# Editing a minibinder against carbon monoxide dehydrogenase

The starting design was a 94-residue minibinder modelled against carbon monoxide dehydrogenase from Chloroflexota, possibly a single domain of it. Every structure and binding outcome here came from prediction, and nothing was measured.

Target sequence: MKLSGTHKFKATSAQVFTAILTPAVLQAASGANGVEFVNPNTLRVEITTPLPGLKGPYELFLNIVNRQDPSYLELQLTRQGRGGSINALAKISLADEVGGSLLTYDANADLEGTVAIANNPLGQGLVKNSLNGFFKNLEKEIEKAYV

Starting binder: DYDYDDQPEFFKDDSLNIIFRQLNDDGDFRVDFFYFENYYDEDYTYESETIYLSDDDDDNGNYAFVAVILLLLLADYDPDDEDSRLYLYFYDDQ

Modelled complex:
């Protein structure tokens, strides 16, 4: 599964970069129950939902596997389970432009086993919608910091 | 037509049924969740919810992690468990 896109922010690239790596901002933007660093390069995210059968809690770990402040970040998600495996890497670039900054992302997820059923246009659309929702919420959270 | 008022076909004690419906080529989706618990006995429970996802909708943020949770659910799902089942349905309304 490969996904790419862009998002424009009113904030500078440095402000967006900092916000992405701030647990309180990530928690607010994602709707997670908790976000915390468990070491300098690993974020633990705990999620619950009101959705039937998906109420959780769910736990995931995001690994910072490369960074060049404030313009570049690589985030990794890995999961091994009975239904298969997830190995995902998101490459995030930030550049200042007139009136704010531009975030560009290029993500690749290797899905194996039963989880590979999500390797279809509907699964890709759903993941893309989730990313776009996160970026819109992130922009709202950053804007609160500049009022 | 393709509108579901009724539940999809369900089995056994616990089942989560997720219906993905692509509404157009512009990335708009309807997702329906149906969850049954304790179906063997006459006292089973039933919950349902519908969400709509769009690229342009500012309120989608409440479900920003739905795709990630579904991937985690699929990775952790035990296909040999007969007492708890996951059913995925994919529809294209085009």
């Amino acid at each position: 599964m490969k996904l790419s896109g862009t998002h424009k922010f009113k904030a500078t690239s440095a402000q967006v970069f900092t916000a992405i790596l701030t647990p309180a901002v990530l928690q607010a933007a994602s709707g997670a129950n908790g976000v915390e660093f468990v070491n300098p390069n690993t974020l633990r995210v705990e999620i619950t939902t009101p959705l039937p059968g998906l109420k959780g809690p769910y736990e995931l770990f995001l690994n910072i596997v490369n960074r060049q402040d404030p313009s570049y970040l690589e985030l990794q998600l890995t999961r091994q389970g009975r239904g298969g495996s997830i190995n995902a890497l998101a490459k995030i670039s930030l550049a200042d432009e007139v009136g704010g900054s531009l975030l560009t992302y290029d993500a690749n997820a290797d899905l194996e086993g039963t989880v590979a059923i999500a390797n279809n246009p509907l699964g890709q659309g759903l993941v893309k919608n989730s990313l776009n929702g996160f970026f819109k919420n992130l922009e709202k959270e950053i804007e609160k910091a500049y009022v | 037509d393709y509108d579901y008022d009724d539940q999809p076909e369900f089995f056994k004690d616990d089942s989560l049924n997720i219906i993905f419906r692509q509404l157009n080529d512009d990335g708009d989706f309807r997702v329906d969740f149906f969850y049954f618990e304790n179906y063997y006995d006459e006292d089973y429970t039933y919950e349902s919810e519908t969400i709509y996802l769009s690229d342009d909708d500012d309120d989608n943020g409440n479900y920003a992690f739905v795709a990630v949770i579904l991937l985690l659910l699929l990775a952790d799902y035990d296909p040999d468990d007969e007492d708890s089942r996951l059913y995925l349905y994919f529809y294209d309304d085009q």

The binder's helix lay along a largely hydrophobic site, with F65 against target I47, L72 against target L60 and R79, and the A75 backbone hydrogen-bonded to the target's R82–G84 loop. Its strands covered the target's L51–L54 loop and the helix bearing target L122 and L126.

A script made each candidate from the baseline, the best design so far. Residues below are the binder's unless labelled as the target's.

## 1. E49G, L70E, L71N, L72E

This candidate ranked far worse, with no reliable pose. Three helix leucines became polar, including L72, which had rested on target L60 and R79. Burying polar groups there was probably costly, though strand residue 49 also lost the side chain that had met target L51 and P52.

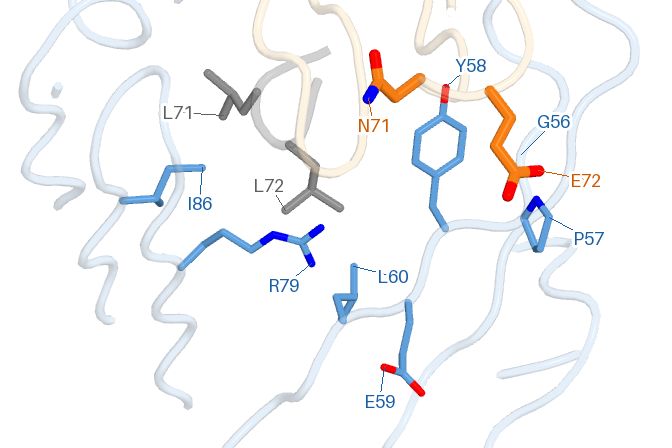
L72E and L71N overlaid on the earlier pose near target Y58, L60, R79 and I86, with old side chains gray, new ones orange and target residues blue. In every panel, a dashed line is a polar contact in that particular model; some don't hold up in repeat predictions, and the text doesn't count them.

## 2. E47N, D58S

The ranking was essentially unchanged, so the baseline stayed. On the third strand, N47 still touched target P52 but gave up the salt bridge to target K55, suggesting that the charge pair mattered little. Loop residue 58 only grazed target K140 in either form.

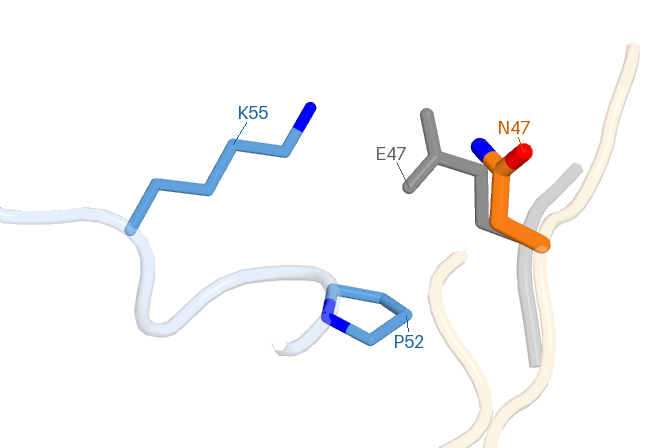
E47N beside target P52 and K55.

## 3. G27F, E49V, D56T, D78F

These edits were predicted to weaken binding greatly, and no dependable pose emerged. D78F removed a salt-bridge partner for target R82, while G27F added bulk where the backbone had bonded to target N129. Either could have hurt, as could the other two edits.

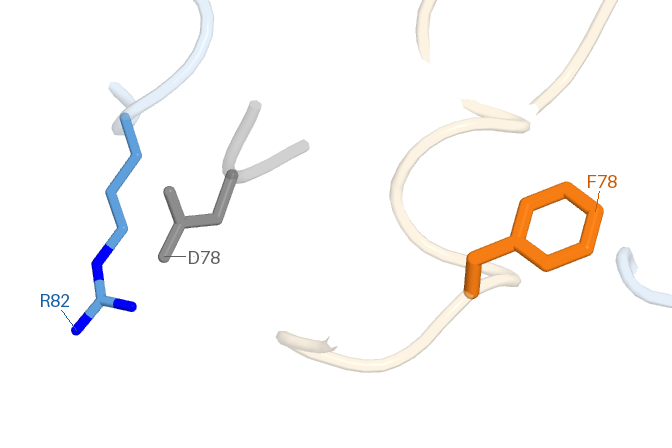
D78F overlaid on the earlier pose beside target R82.

## 4. Q22N, Y63G, A75L, Y77S

The result was far inferior by the score and could not be placed confidently. The backbones of A75 and Y77 had bonded to the target's R82–G84 loop, a close approach that leucine at 75 may have obstructed. Y63G also removed a ring from beside target L51.

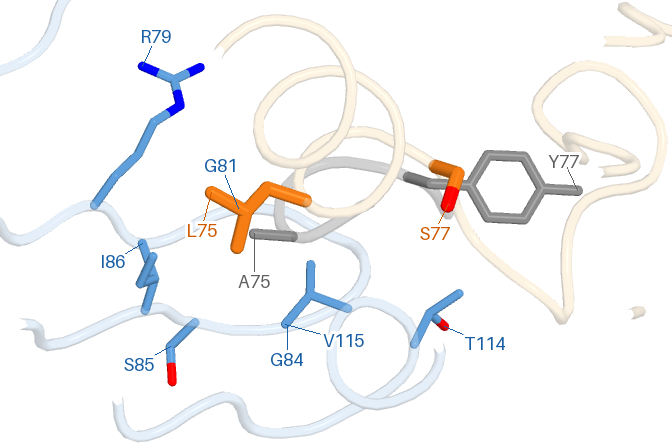
A75L and Y77S near target R79, G81, G84 and I86.

## 5. Y35L, E49K, D57G, V66I

This set ranked better and became the baseline. On the strands, K49 kept its packing against target L51 and P52, as a long aliphatic stem can, and L35 still met target P52. Helix residue I66 brushed more of the hydrophobic site, while loop residue 57 stayed peripheral. Backbone hydrogen bonds appeared from L53 to target N129 and from A67 to target S130. No single edit could be credited.

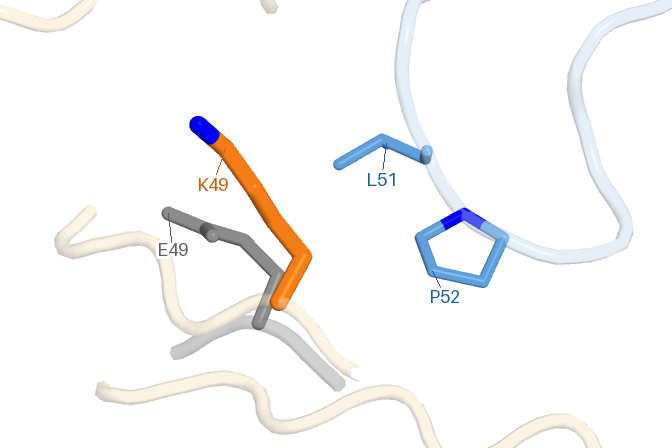
E49K beside target L51 and P52.

## 6. L16A, A75V, D76Y, D78E

Predicted binding weakened sharply, and the pose shifted. V75 lost the backbone bonds to the target's R82–G84 loop, both salt bridges to target R79 and R82 vanished, and A16 no longer reached target G53 or L54. As in candidate 4, a larger side chain at 75 may have crowded the helix end.

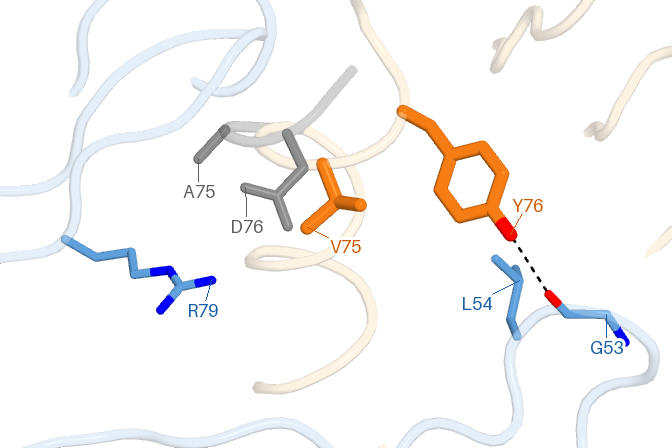
A75V and D76Y near target G53, L54 and R79, with the old binder overlaid on the new pose.

## 7. I51F, F65Y

The pair was inferior by the score. Y65 touched target G31 instead of target S30 and I47, perhaps because its hydroxyl suited that nonpolar spot poorly. Strand residue F51 gained packing on target L51, but K49 and Y63 lost theirs.

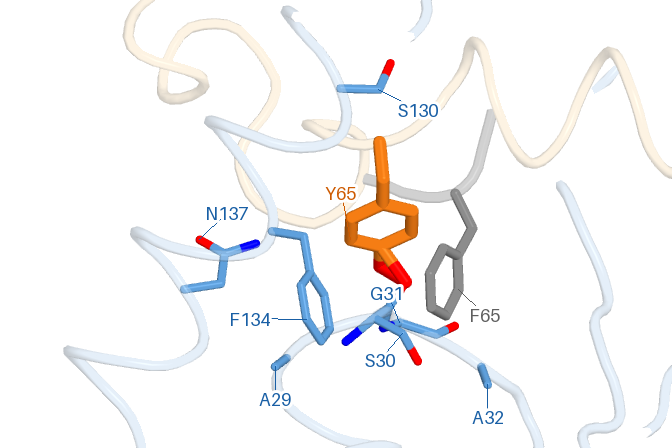
F65Y near target S30, G31, A32 and F134.

## 8. D55A, Y77H

Together these were predicted to strengthen binding, and both were carried forward. The backbone bond from loop residue 55 switched from target K136 to N132, while H77 kept the one to target G83. L72 gained contact with target Y58, and A75 with target V115. Since the edited residues bonded through their backbones, the benefit may have come from subtly better seating.

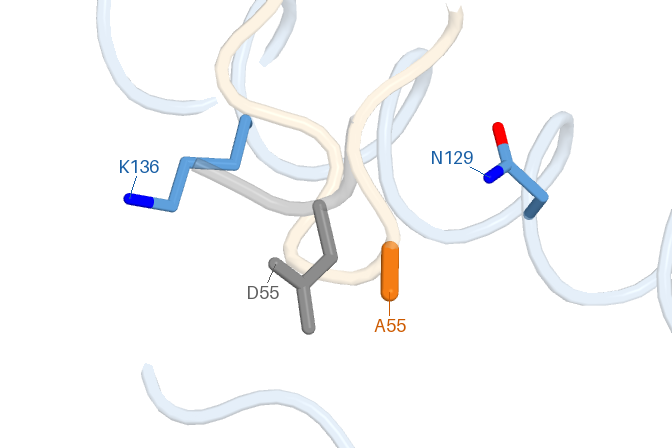
D55A near target N129 and K136.

## 9. N62S, F65R, I66R, L73F

This candidate ranked worse. R65 hydrogen-bonded to the backbone of target S30 and F73 reached target Y58, but S62 lost its contact with target G31. Placing arginines against the target's hydrophobic I47 and L51 plausibly cost more than the new contacts returned.

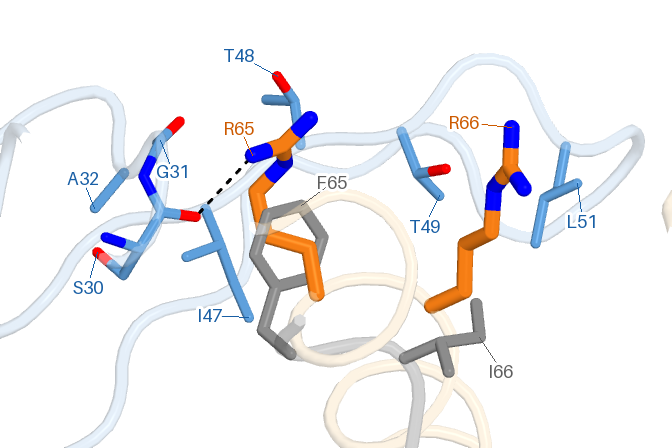
F65R and I66R near target S30, I47, T49 and L51.

## 10. F33V, L70I

Predicted binding hardly moved, and neither edit was kept. On the second strand, V33 still covered target L51, P52 and L54, so an aromatic ring seemed unnecessary. Helix residue I70 gained contact with target L54 as I69 lost it.

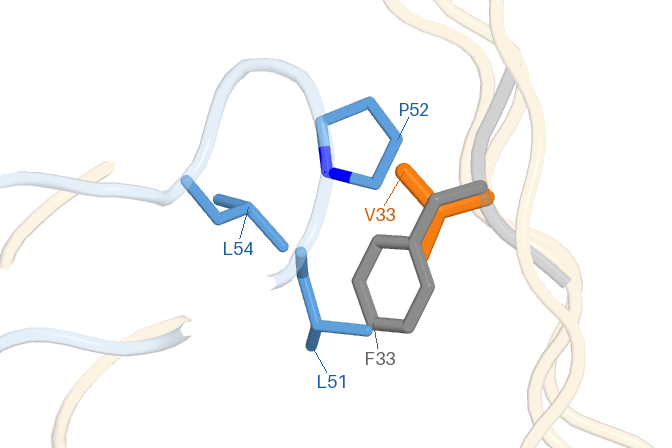
F33V against target L51, P52 and L54.

## 11. F33V, A64L

By the score this was about level with the baseline, which stayed. V33 again held the same target residues. Near the helix start, L64 added packing and a backbone bond at target S30 and S130, respectively, but A67 lost its bond to target S130, possibly an even trade.

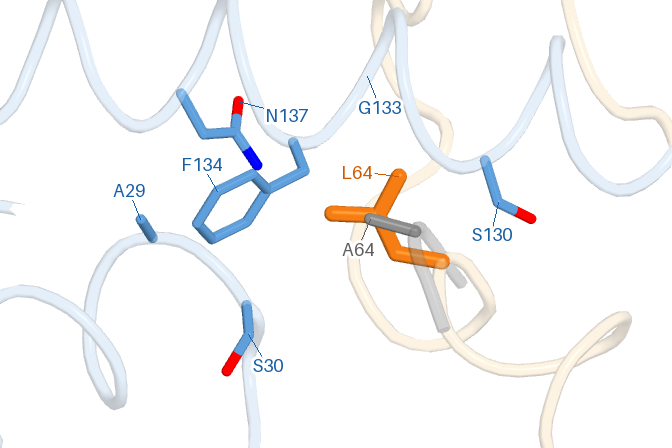
A64L near target S30, S130, G133 and F134.

## 12. I69W, F90Y

These edits were predicted to weaken binding. Helix residue I69 had fitted among target I47, L54 and Y58, whereas tryptophan retained only target I47, suggesting it was too bulky. Y90 stayed on target L122, but the backbone bonds from G27 and L53 to target N129 disappeared.

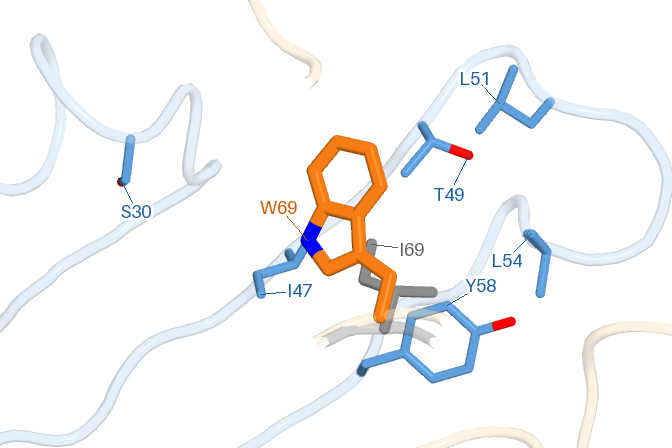
I69W near target I47, L54 and Y58.

## 13. L35M, D76H

The candidate ranked far worse. H76 traded the salt bridge with target R79 for packing on target G81 and R82 and a bond to the latter's backbone. M35 kept target P52 but lost target G53. Together with candidate 6, this suggested that the helix end needed its negative charge, though D76 was never edited alone.

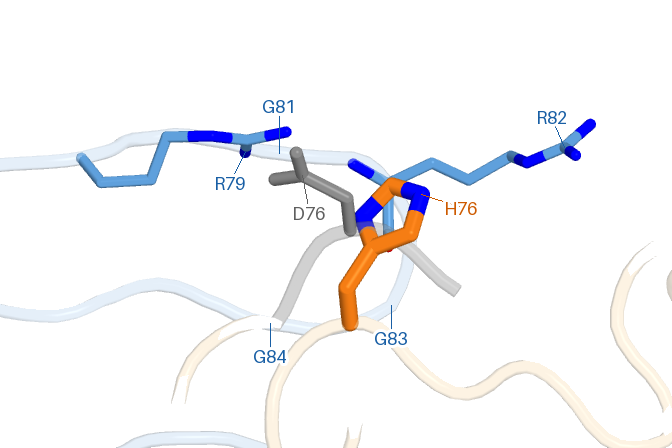
D76H beside target R79, G81 and R82.

## 14. F33L, D58S

The ranking showed no real change, and the baseline stood. L33 covered target L51 and L54 without target P52, and S58 remained marginal near target K136. Once more, E47 lost its salt bridge to target K55 at no evident cost.

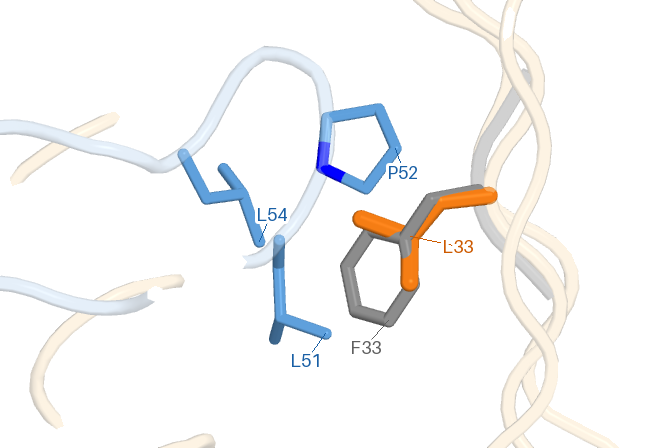
F33L near target L51, P52 and L54.

## 15. F29L, F33W, L74F, F90L

This combination was far inferior by the score. W33 added a hydrogen bond to the backbone of target P52, and F74 reached target T114 and I117. However, L29 lost target L122 and G125, G27 lost its bond to target N129, and L16 left the target's loop. L90 stayed on target L122. Shrinking residue 29 while enlarging 33 may have unseated the sheet.

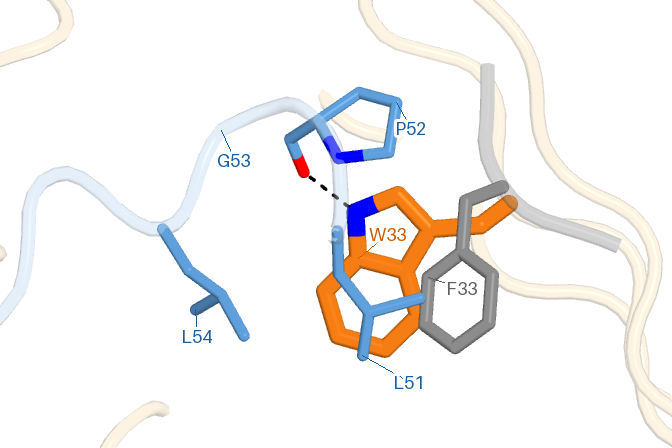
W33, from the F33W edit, beside target L51, P52, G53 and L54.

## 16. R21I, F33V, L53I, I69A

The candidate was superior by the score and became the baseline. R21 had made no lasting contact, but I21 packed against target L126, as did I53, which also kept its backbone bond to target N129. V33 held target L51 and P52, and A69 still touched target L54 and Y58. Hydrophobic cover for the target's helix was a plausible gain, although F20 lost target L126 and the edits were not separated.

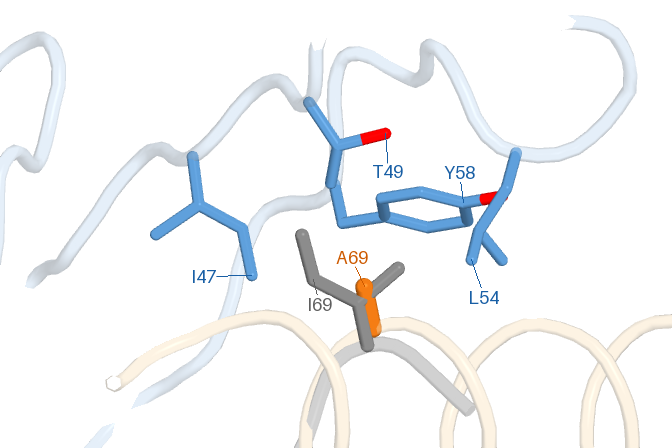
I69A near target I47, L54 and Y58.

## 17. S48L, G61D

Predicted binding weakened, so both edits were dropped. Strand residue 48 and loop residue 61 lost only faint contacts, with target P52 and N137 respectively. A69 also left target L54, and L73 left target Y58. The edited positions' own contacts did not explain the decline.

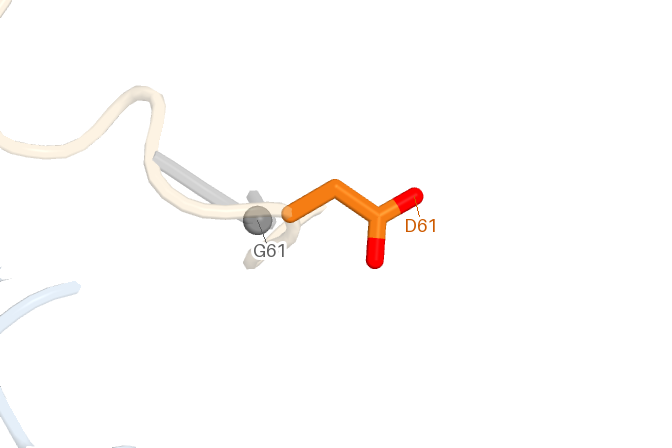
G61D, with no target residue close enough to be drawn.

## What the predictions favored

The best design was candidate 16, which ranked far better than the start and had a confidently predicted interface. It carried R21I, F33V, Y35L, E49K, L53I, D55A, D57G, V66I, I69A and Y77H.

Final binder: DYDYDDQPEFFKDDSLNIIFIQLNDDGDFRVDVFLFENYYDEDYTYESKTIYISADGDDNGNYAFIAVALLLLLADHDPDDEDSRLYLYFYDDQ

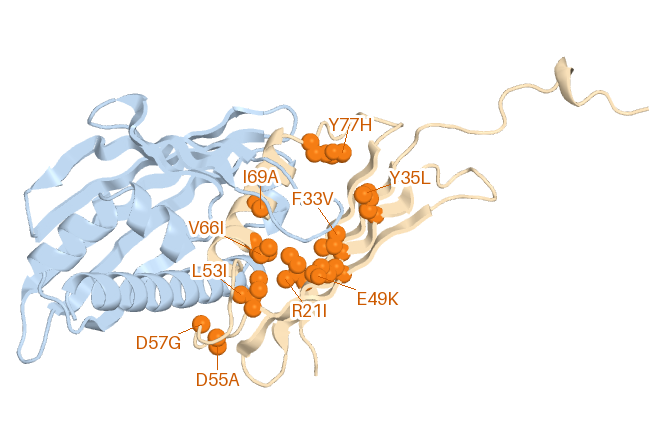
The whole final complex, with the target pale blue, the binder pale orange and side chains that differ from the start as orange spheres.

Because edits came in groups, preferences at single positions remained inferences. The predictions favored a hydrophobic binder helix, with phenylalanine at 65 against target I47, a modest side chain at 69, and leucines at 72–74 against target L54, Y58, L60 and V115. At the helix end they favored a small A75, whose backbone bonded to the target's R82–G84 loop, and an acidic D76 facing target R79.

On the binder's sheet, they favored nonpolar I21, F29, I53 and F90 over target L122 and L126, with backbone bonds from 27 and 53 to target N129. Medium-sized hydrophobic residues at 33 and 35, plus the stem of K49, sufficed along the target's L51–G53 stretch, and the salt bridge to target K55 appeared optional.

The changes to avoid, by these predictions, were polar or charged groups on the helix's hydrophobic face, tryptophan at 33 or 69, anything larger than alanine at 75, and loss of the acid at 76.